# Minibinder variants against a Bacillaceae glycolipid-binding domain-containing protein

The binder covered a patch of strands and loops on its target, a glycolipid-binding domain-containing protein from Bacillaceae. This surface combined a cluster of tyrosines with several acidic side chains.

Target sequence: MVVKVVWHNEELYGCEYLKLENKSENLVIQSTVIYVDEKKTNAHNVNYYVELDEHWRTKRFSINVDNIDSIELHTDGDGNWFNTDGESIYNLKGAIDIDISATPFSNSLPINRINWSINQIEHFHMVYISVPSLETKKVPQTYQYIRKEGELKYFKYRCYDYETIICVDSNGLVVDYPNAFSRIL

Starting design, a helical minibinder of 91 residues: GRYERLMRRRIELLEQLASQGPEAHREAVARFKELAERAMEAGGGASPELRAELERARAEVRRHSFLLARRGDPEAERLYDQIQEVAAEMS

This is the structural model for those sequences.
Amino acid sequence: MVVKVVWHNEELYGCEYLKLENKSENLVIQSTVIYVDEKKTNAHNVNYYVELDEHWRTKRFSINVDNIDSIELHTDGDGNWFNTDGESIYNLKGAIDIDISATPFSNSLPINRINWSINQIEHFHMVYISVPSLETKKVPQTYQYIRKEGELKYFKYRCYDYETIICVDSNGLVVDYPNAFSRIL
Amino acid sequence: GRYERLMRRRIELLEQLASQGPEAHREAVARFKELAERAMEAGGGASPELRAELERARAEVRRHSFLLARRGDPEAERLYDQIQEVAAEMS
Repeated sequence: MVVKVVWHNEELYGCEYLKLENKSENLVIQSTVIYVDEKKTNAHNVNYYVELDEHWRTKRFSINVDNIDSIELHTDGDGNWFNTDGESIYNLKGAIDIDISATPFSNSLPINRINWSINQIEHFHMVYISVPSLETKKVPQTYQYIRKEGELKYFKYRCYDYETIICVDSNGLVVDYPNAFSRIL
Repeated sequence: GRYERLMRRRIELLEQLASQGPEAHREAVARFKELAERAMEAGGGASPELRAELERARAEVRRHSFLLARRGDPEAERLYDQIQEVAAEMS
């Protein structure tokens, strides 16, 4: 199975091309994000790769910014994170999913990993990766499954005091993230 | 009091963050500041209409602030974190 998605960034001049495909028992995500920053003084080309197991648990990810800076981390799926040398990254302990800035893809991770009932609320810590700086930190987030309309599912997403309702397709990929991202393909 | 001091500090941080963003963000903060000052002057006597306007203005500021902070500027991220710390102290 191969799924291709294109998102338009509603706040910046930019877009994302993402490919999701099954490889054996793993899911592989490869994406390119291109955008101009808010001040229009710089542009970025971000390529990221995510490898998941069949249950949407992260195994590893890598991000390359402008073919210059990169990060790669691995995880055991139980909240333990490691760099490529095998060293533990203790300040990320407890987080299962990643949250890459400048893309709505990360929202799919908890949505697809959990078996949701209507109105179910779940709280997680995420590994937040800031792009283009590639700094990381642990961030708390909350999701609530609101409803399904045909093939579309709606989730209330909260991070800190920000809240919105996002819409995903049958693959759990974002169709609409109000004021932030919209789907072209 | 303590509440007013924390609110003024929050507004200062919100203005600093908004200075890095689009005009709509700065306008949202200016509106929130105006309404927050009116609500503080009214004390416990703020009208339901003023409270509703303040809540709508607060929501707009929260949206602009969150989305700007996610664009990868380290200064914006630091300001956003400080704003969240003040908000936690106020609760």

All structures were computed, and every verdict on binding was a prediction from a modelled interface, with nothing measured.

The binder made most of its contacts through helices 3 and 4 and the loop between them. Each variant made one change to the current lead, the best design so far, beginning with the starting design.

## 1. Leu67Lys

Binder Leu67, in helix 3, rested against target Glu11 and Asn179. With Leu67Lys, the predicted hold on the target loosened sharply, and the starting design remained the lead. No reliable bound arrangement emerged. Although lysine could in principle pair with target Glu11, the cost of partly burying its charge probably outweighed any attraction.

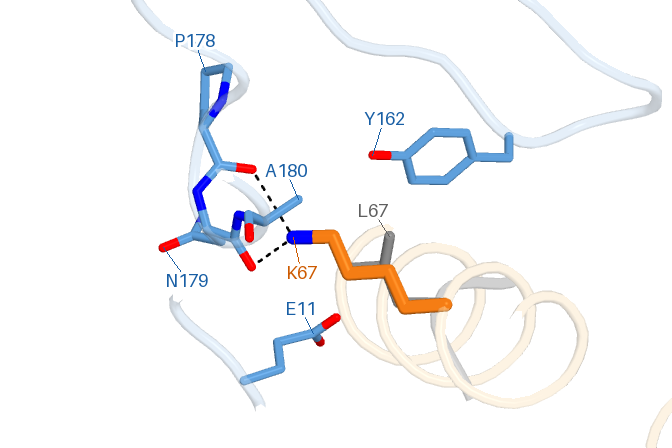
Leu67Lys, with the old side chain in gray, the new one in orange, and target Glu11, Tyr162, Pro178, Asn179 and Ala180 in blue. In every panel, a dashed line is a polar contact in that particular model; the discussion ignores those that don't recur across predictions.

## 2. Ala87Ile

Binder Ala87, in helix 4, had no consistent contact with the target. The Ala87Ile change boosted predicted affinity and was carried forward. Isoleucine just reached target Asp161. Elsewhere, binder Gln84 gained a hydrogen bond to that aspartate, binder Arg10 lost its salt bridge to it, and binder Pro22 met target Glu38. The larger side chain may have helped by adjusting how helix 4 sat, since its own contact was marginal.

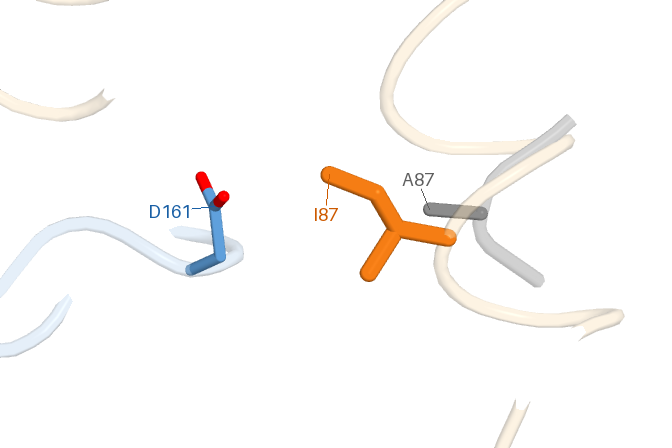
Ala87Ile beside target Asp161.

## 3. Ala46Pro

Binder Ala46 lay in a loop, off the interface. Under the Ala46Pro variant, interaction with the target was predicted to be essentially unaffected, and the current lead kept alanine. Proline found no target partner either. Its ring restricts the backbone, but any stiffening here apparently mattered little to the interface.

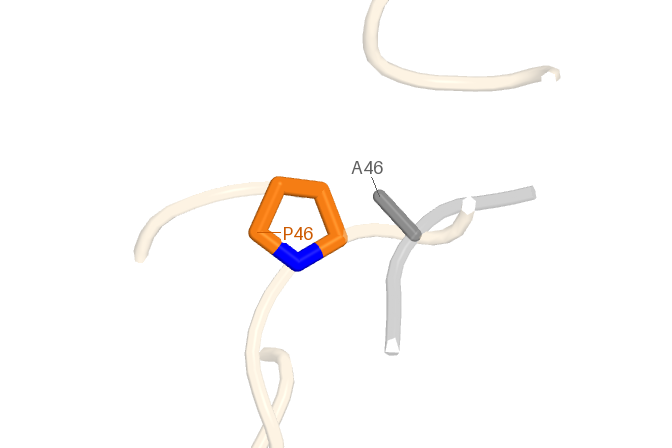
Ala46Pro, with no target residue near enough to draw.

## 4. Arg62Leu

Binder Arg62, in helix 3, lay against target Asp161. With Arg62Leu, the modelled grip became much looser, and the change was dropped. Leucine touched both Asp161 and Tyr162 of the target. A bulky nonpolar group may have screened the aspartate from water while offering no polar partner in return.

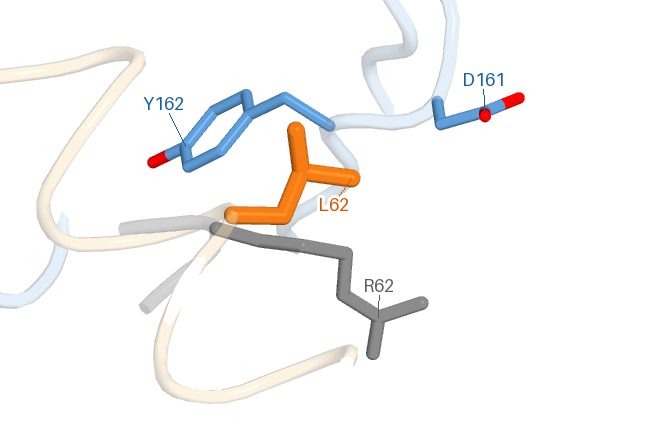
Arg62Leu with target Asp161 and Tyr162.

## 5. Ile87Phe

Binder Ile87 grazed target Asp161 from helix 4. The Ile87Phe change severely compromised predicted affinity, so isoleucine stayed. Phenylalanine pressed against the aspartate, and the salt bridge from binder Arg10 to that residue returned. Given that isoleucine had outperformed alanine, the position seemed to suit moderate bulk, with a rigid aromatic ring perhaps too large to fit comfortably.

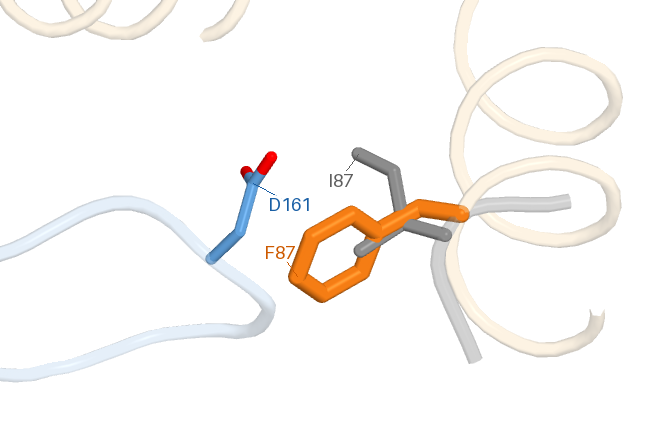
Ile87Phe next to target Asp161.

## 6. Gly72Leu

Binder Gly72, in the loop after helix 3, hydrogen-bonded through its backbone to target Ser133. Under the Gly72Leu variant, the computed interaction was strongly disfavoured, and the current lead stood. The binder could no longer be placed with confidence. Glycine permits close approaches and backbone angles that leucine does not, and this turn may have needed either.

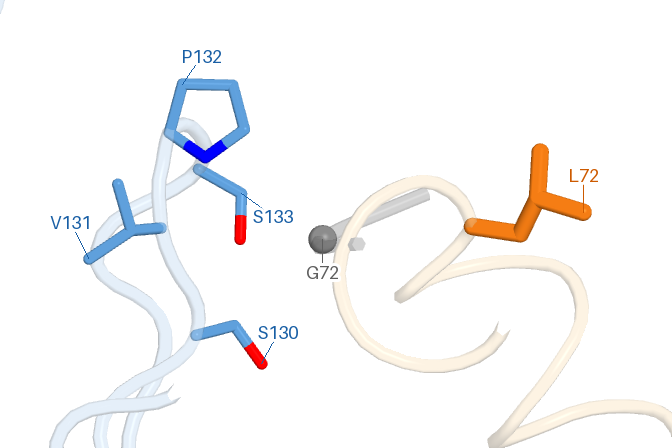
Gly72Leu laid onto the earlier design's pose, with target Ser130, Val131, Pro132 and Ser133.

## 7. Gln20Arg

Binder Gln20, in helix 1, made no lasting target contact. With Gln20Arg, the predicted hold tightened, and this variant became the current lead. The contacts did not explain the gain. Arginine sat near target Lys39, another positive charge, while binder Pro22 eased away from target Glu38 and binder Arg70 lost a backbone hydrogen bond to target Ser101.

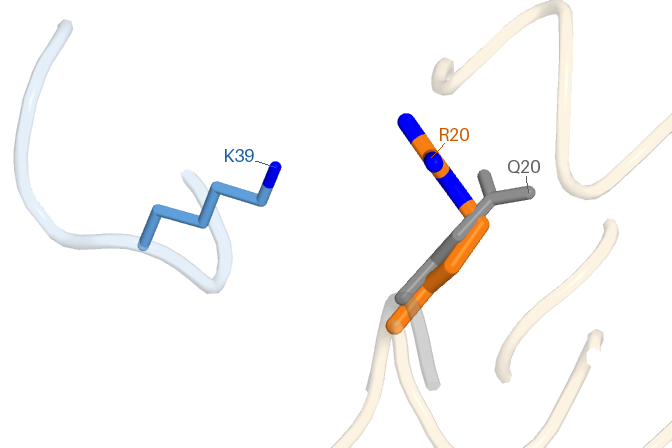
Gln20Arg near target Lys39.

## 8. Arg70Tyr

Binder Arg70, in helix 3, formed a salt bridge with target Asp99 and leaned on target Ser101. The Arg70Tyr change was predicted to cost a great deal of affinity and was set aside. The modelled complex had no dependable arrangement. Tyrosine removed the charge that complemented the aspartate, and its stiff ring probably fitted poorly where a flexible chain had been.

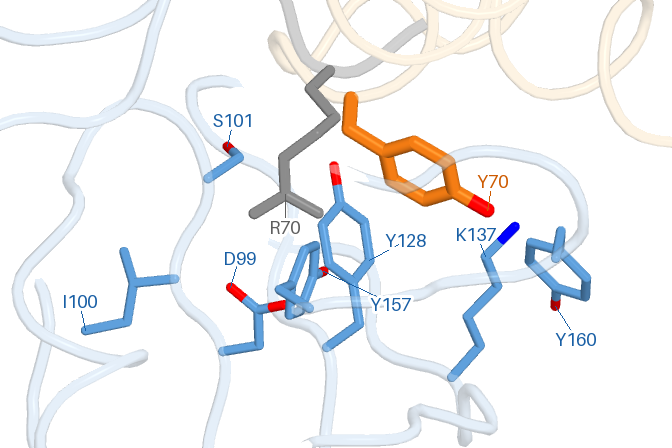
Arg70Tyr among target residues including Asp99, Ser101 and Tyr128.

## 9. Phe66Leu

Binder Phe66, in helix 3, nestled against target Tyr157, Cys159 and Tyr162. Under the Phe66Leu variant, binding was expected to be heavily disfavoured, and phenylalanine was retained. Where the variant would sit on the target was uncertain. Leucine is also hydrophobic, but it probably lacked the reach and flat face needed to fill this aromatic patch.

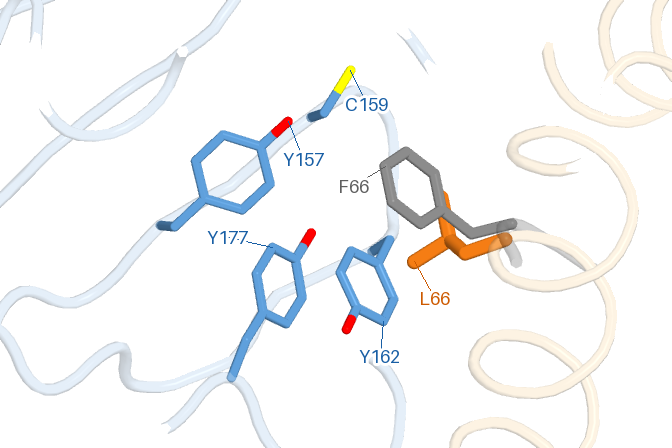
Phe66Leu overlaid on the earlier design's pose, with target Tyr157, Cys159, Tyr162 and Tyr177.

## 10. Phe66Tyr

The same binder ring, seated against target Tyr157, Cys159 and Tyr162, next received a hydroxyl group. With Phe66Tyr, the modelled hold was about unchanged, and the current lead kept phenylalanine. Tyrosine preserved the packing and added a hydrogen bond to target Tyr157. The ring appeared to be what mattered, with the new bond perhaps only repaying the cost of taking the hydroxyl out of water.

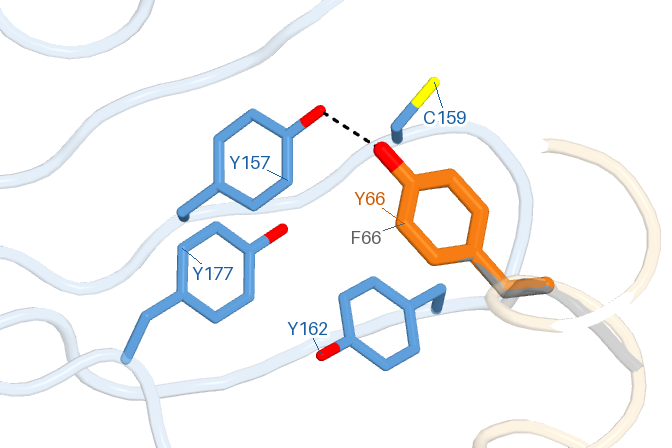
Phe66Tyr with target Tyr157, Cys159, Tyr162 and Tyr177.

## 11. Pro22Asn

Binder Pro22, in the loop after helix 1, brushed target Glu38. The Pro22Asn change left predicted affinity roughly as it was and was not adopted. Asparagine made the same glancing contact, suggesting that neither proline's rigidity nor a polar amide offered a particular advantage at this edge.

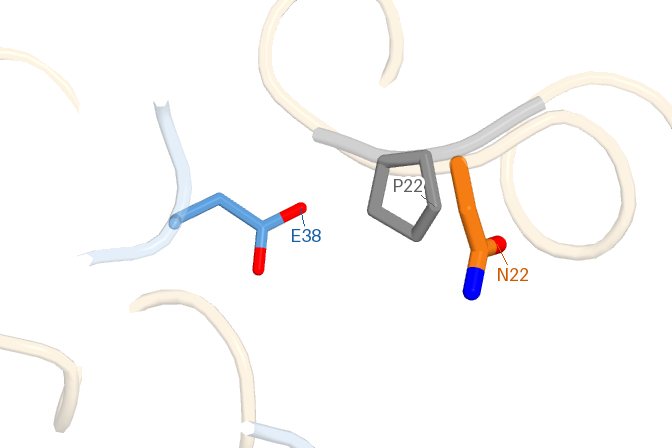
Pro22Asn beside target Glu38.

## 12. Arg62Phe

In the current lead, binder Arg62 both touched target Asp161 and formed a salt bridge with it. Under the Arg62Phe variant, the predicted interaction was far less favourable, and the change was rejected. Phenylalanine stayed against the aspartate but could not pair with its charge, and binder Gln84 lost its hydrogen bond to the same residue. As with leucine, nonpolar bulk probably left the carboxylate short of polar partners.

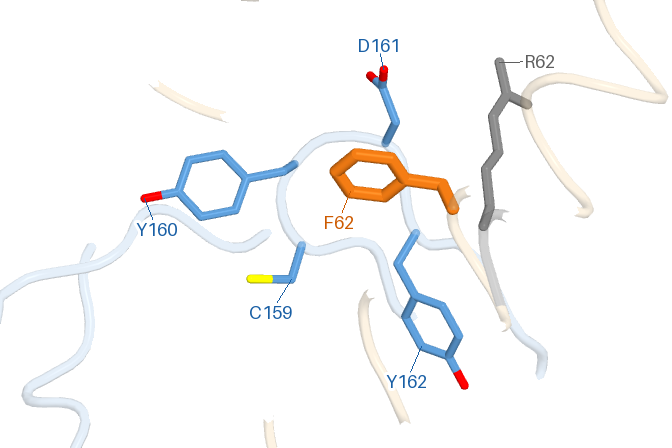
Arg62Phe with target Cys159, Tyr160, Asp161 and Tyr162.

## 13. Arg71Tyr

Binder Arg71, in the loop after helix 3, lay across target Glu11 and Leu12 and made salt bridges with target Glu11 and Glu38. With Arg71Tyr, the computed hold loosened, so arginine stayed.

Tyrosine contacted target Leu12, Tyr35 and Ala102, and hydrogen-bonded to target Asn9 and the Ala102 backbone. Binder Leu67 shifted from target Asn179 to Ala180, binder Pro22 settled against target Glu38, and binder Arg70 bonded to the backbone of target Ile100. These additions apparently could not replace the lost charge pairing.

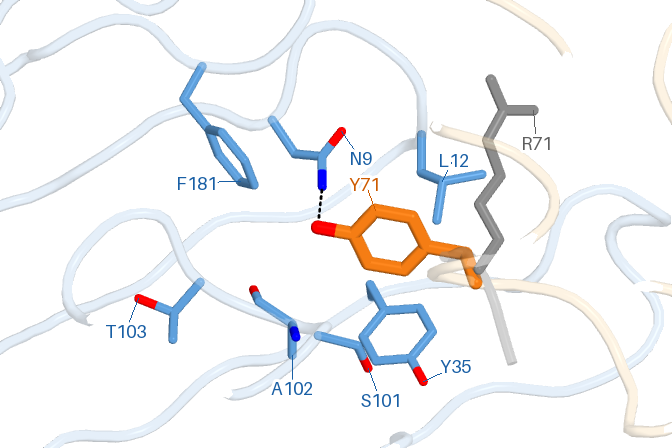
Arg71Tyr among target residues including Asn9, Leu12, Tyr35 and Ala102.

## 14. Gly21Tyr

Binder Gly21, just past helix 1, made only faint contact with target Glu38. The Gly21Tyr change greatly compromised modelled affinity and was discarded. Tyrosine lay against the glutamate, and binder Arg20 no longer sat near target Lys39. Neither shift obviously explained the loss, though glycine's backbone freedom may have been needed where the helix ended.

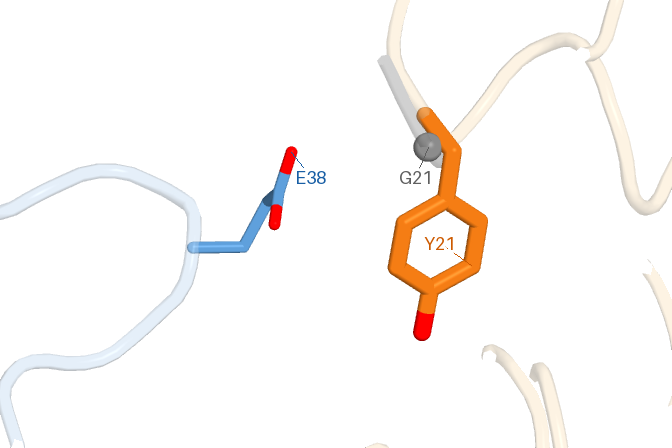
Gly21Tyr next to target Glu38.

## 15. Gln84Tyr

Binder Gln84, in helix 4, rested on target Tyr160 and hydrogen-bonded to target Asp161. Under the Gln84Tyr variant, interaction was predicted to be disfavoured, and glutamine was kept. Tyrosine retained the packing but not the hydrogen bond. Binder Arg62 also lost its salt bridge to target Asp161, and binder Leu67 lost contact with target Asn179. The larger ring probably disturbed the polar network around the aspartate.

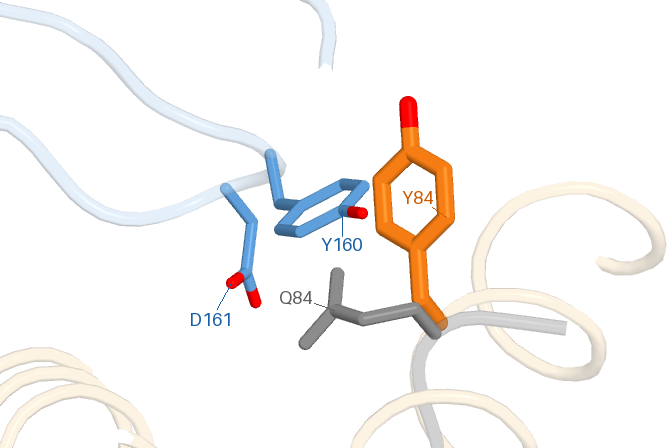
Gln84Tyr with target Tyr160 and Asp161.

## 16. Arg62Ala

Binder Arg62 still lay against target Asp161 and paired with its charge. With Arg62Ala, the predicted hold tightened, and the variant became the current lead. Alanine kept contact with the aspartate, while binder Arg58, one helical turn earlier, gained a salt bridge to it and a hydrogen bond to its backbone. The small side chain probably made room for this neighbouring arginine, a replacement partner that had not appeared with leucine or phenylalanine.

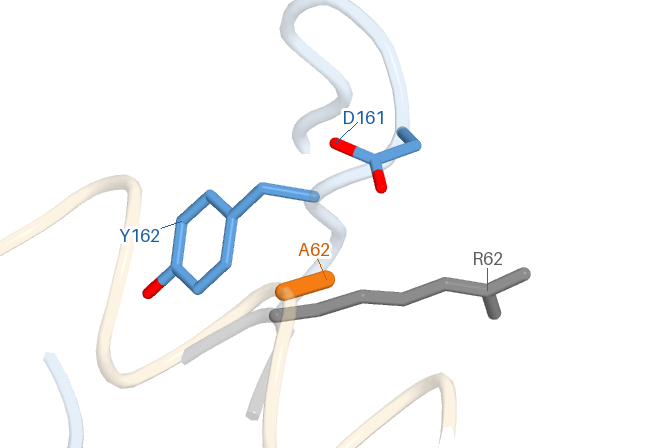
Arg62Ala with target Asp161 and Tyr162.

## 17. Arg70Asn

Binder Arg70 now touched target Ser101 and Tyr128 while keeping its salt bridge to target Asp99. The Arg70Asn change compromised predicted affinity and was not carried forward. Asparagine contacted target Tyr128 and hydrogen-bonded to it, but lost the other contacts. Together with the tyrosine variant, this suggested that the site favoured arginine's length and positive charge.

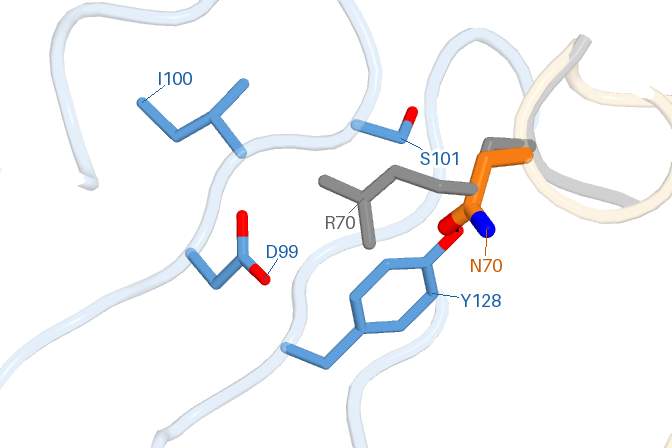
Arg70Asn with target Asp99, Ile100, Ser101 and Tyr128.

## 18. Gln16Glu

Binder Gln16, in helix 1, had no regular partner on the target. Under the Gln16Glu variant, the computed interaction was largely unaffected, and the current lead stood. Glutamate also stayed out of the interface, so its added charge was presumably too remote to matter.

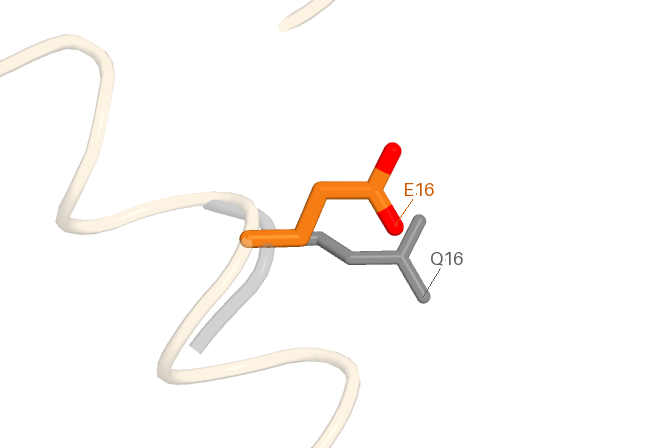
Gln16Glu, with no target residue close enough to show.

## The resulting design

The best design was variant 16, which combined Ala87Ile, Gln20Arg and Arg62Ala. Its predicted binding was far better than that of the starting design, and its interface was modelled with confidence.

Final sequence: GRYERLMRRRIELLEQLASRGPEAHREAVARFKELAERAMEAGGGASPELRAELERARAEVARHSFLLARRGDPEAERLYDQIQEVIAEMS

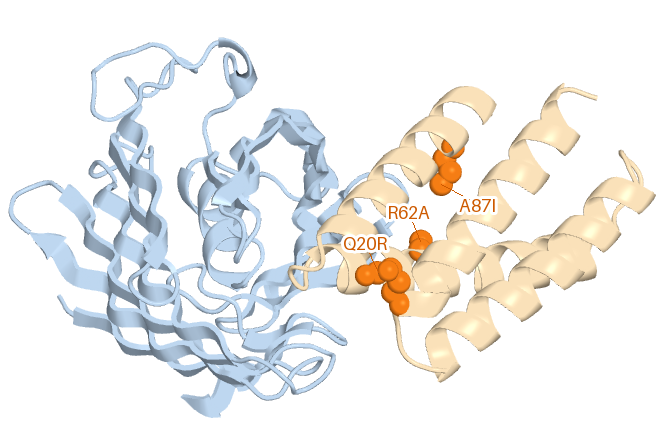
The whole final complex, with the target in pale blue, the binder in pale orange and the side chains that differ from the start as orange spheres.

## What this target wants from a binder

The predictions favoured an aromatic anchor accompanied by well-placed positive charges. At binder position 66, phenylalanine or tyrosine suited the patch formed by target Tyr157, Cys159 and Tyr162, and leucine was much preferred to lysine at binder position 67. Binder Arg70 paired with target Asp99, and binder Arg71 with target Glu11 and Glu38. The neutral replacements tried for these arginines fared worse even when they made new hydrogen bonds.

Around target Asp161, the models favoured polar partners with room to reach it: binder Arg58 and Gln84, alongside a small alanine at position 62 and a medium-sized isoleucine at 87. Binder Arg20 was also preferred, for no clear structural reason. The remaining contacts were never tested by substitution: binder Arg63 with target Tyr162 and Asn179, and binder Glu77, Tyr80 and Asp81 with target Ser130, Tyr160 and Lys137, respectively.

On the binder, the predictions argued against losing the ring at position 66, placing bulky nonpolar groups at 62, adding aromatic rings at 84 or 87, and replacing the loop glycines at 21 and 72 with large side chains.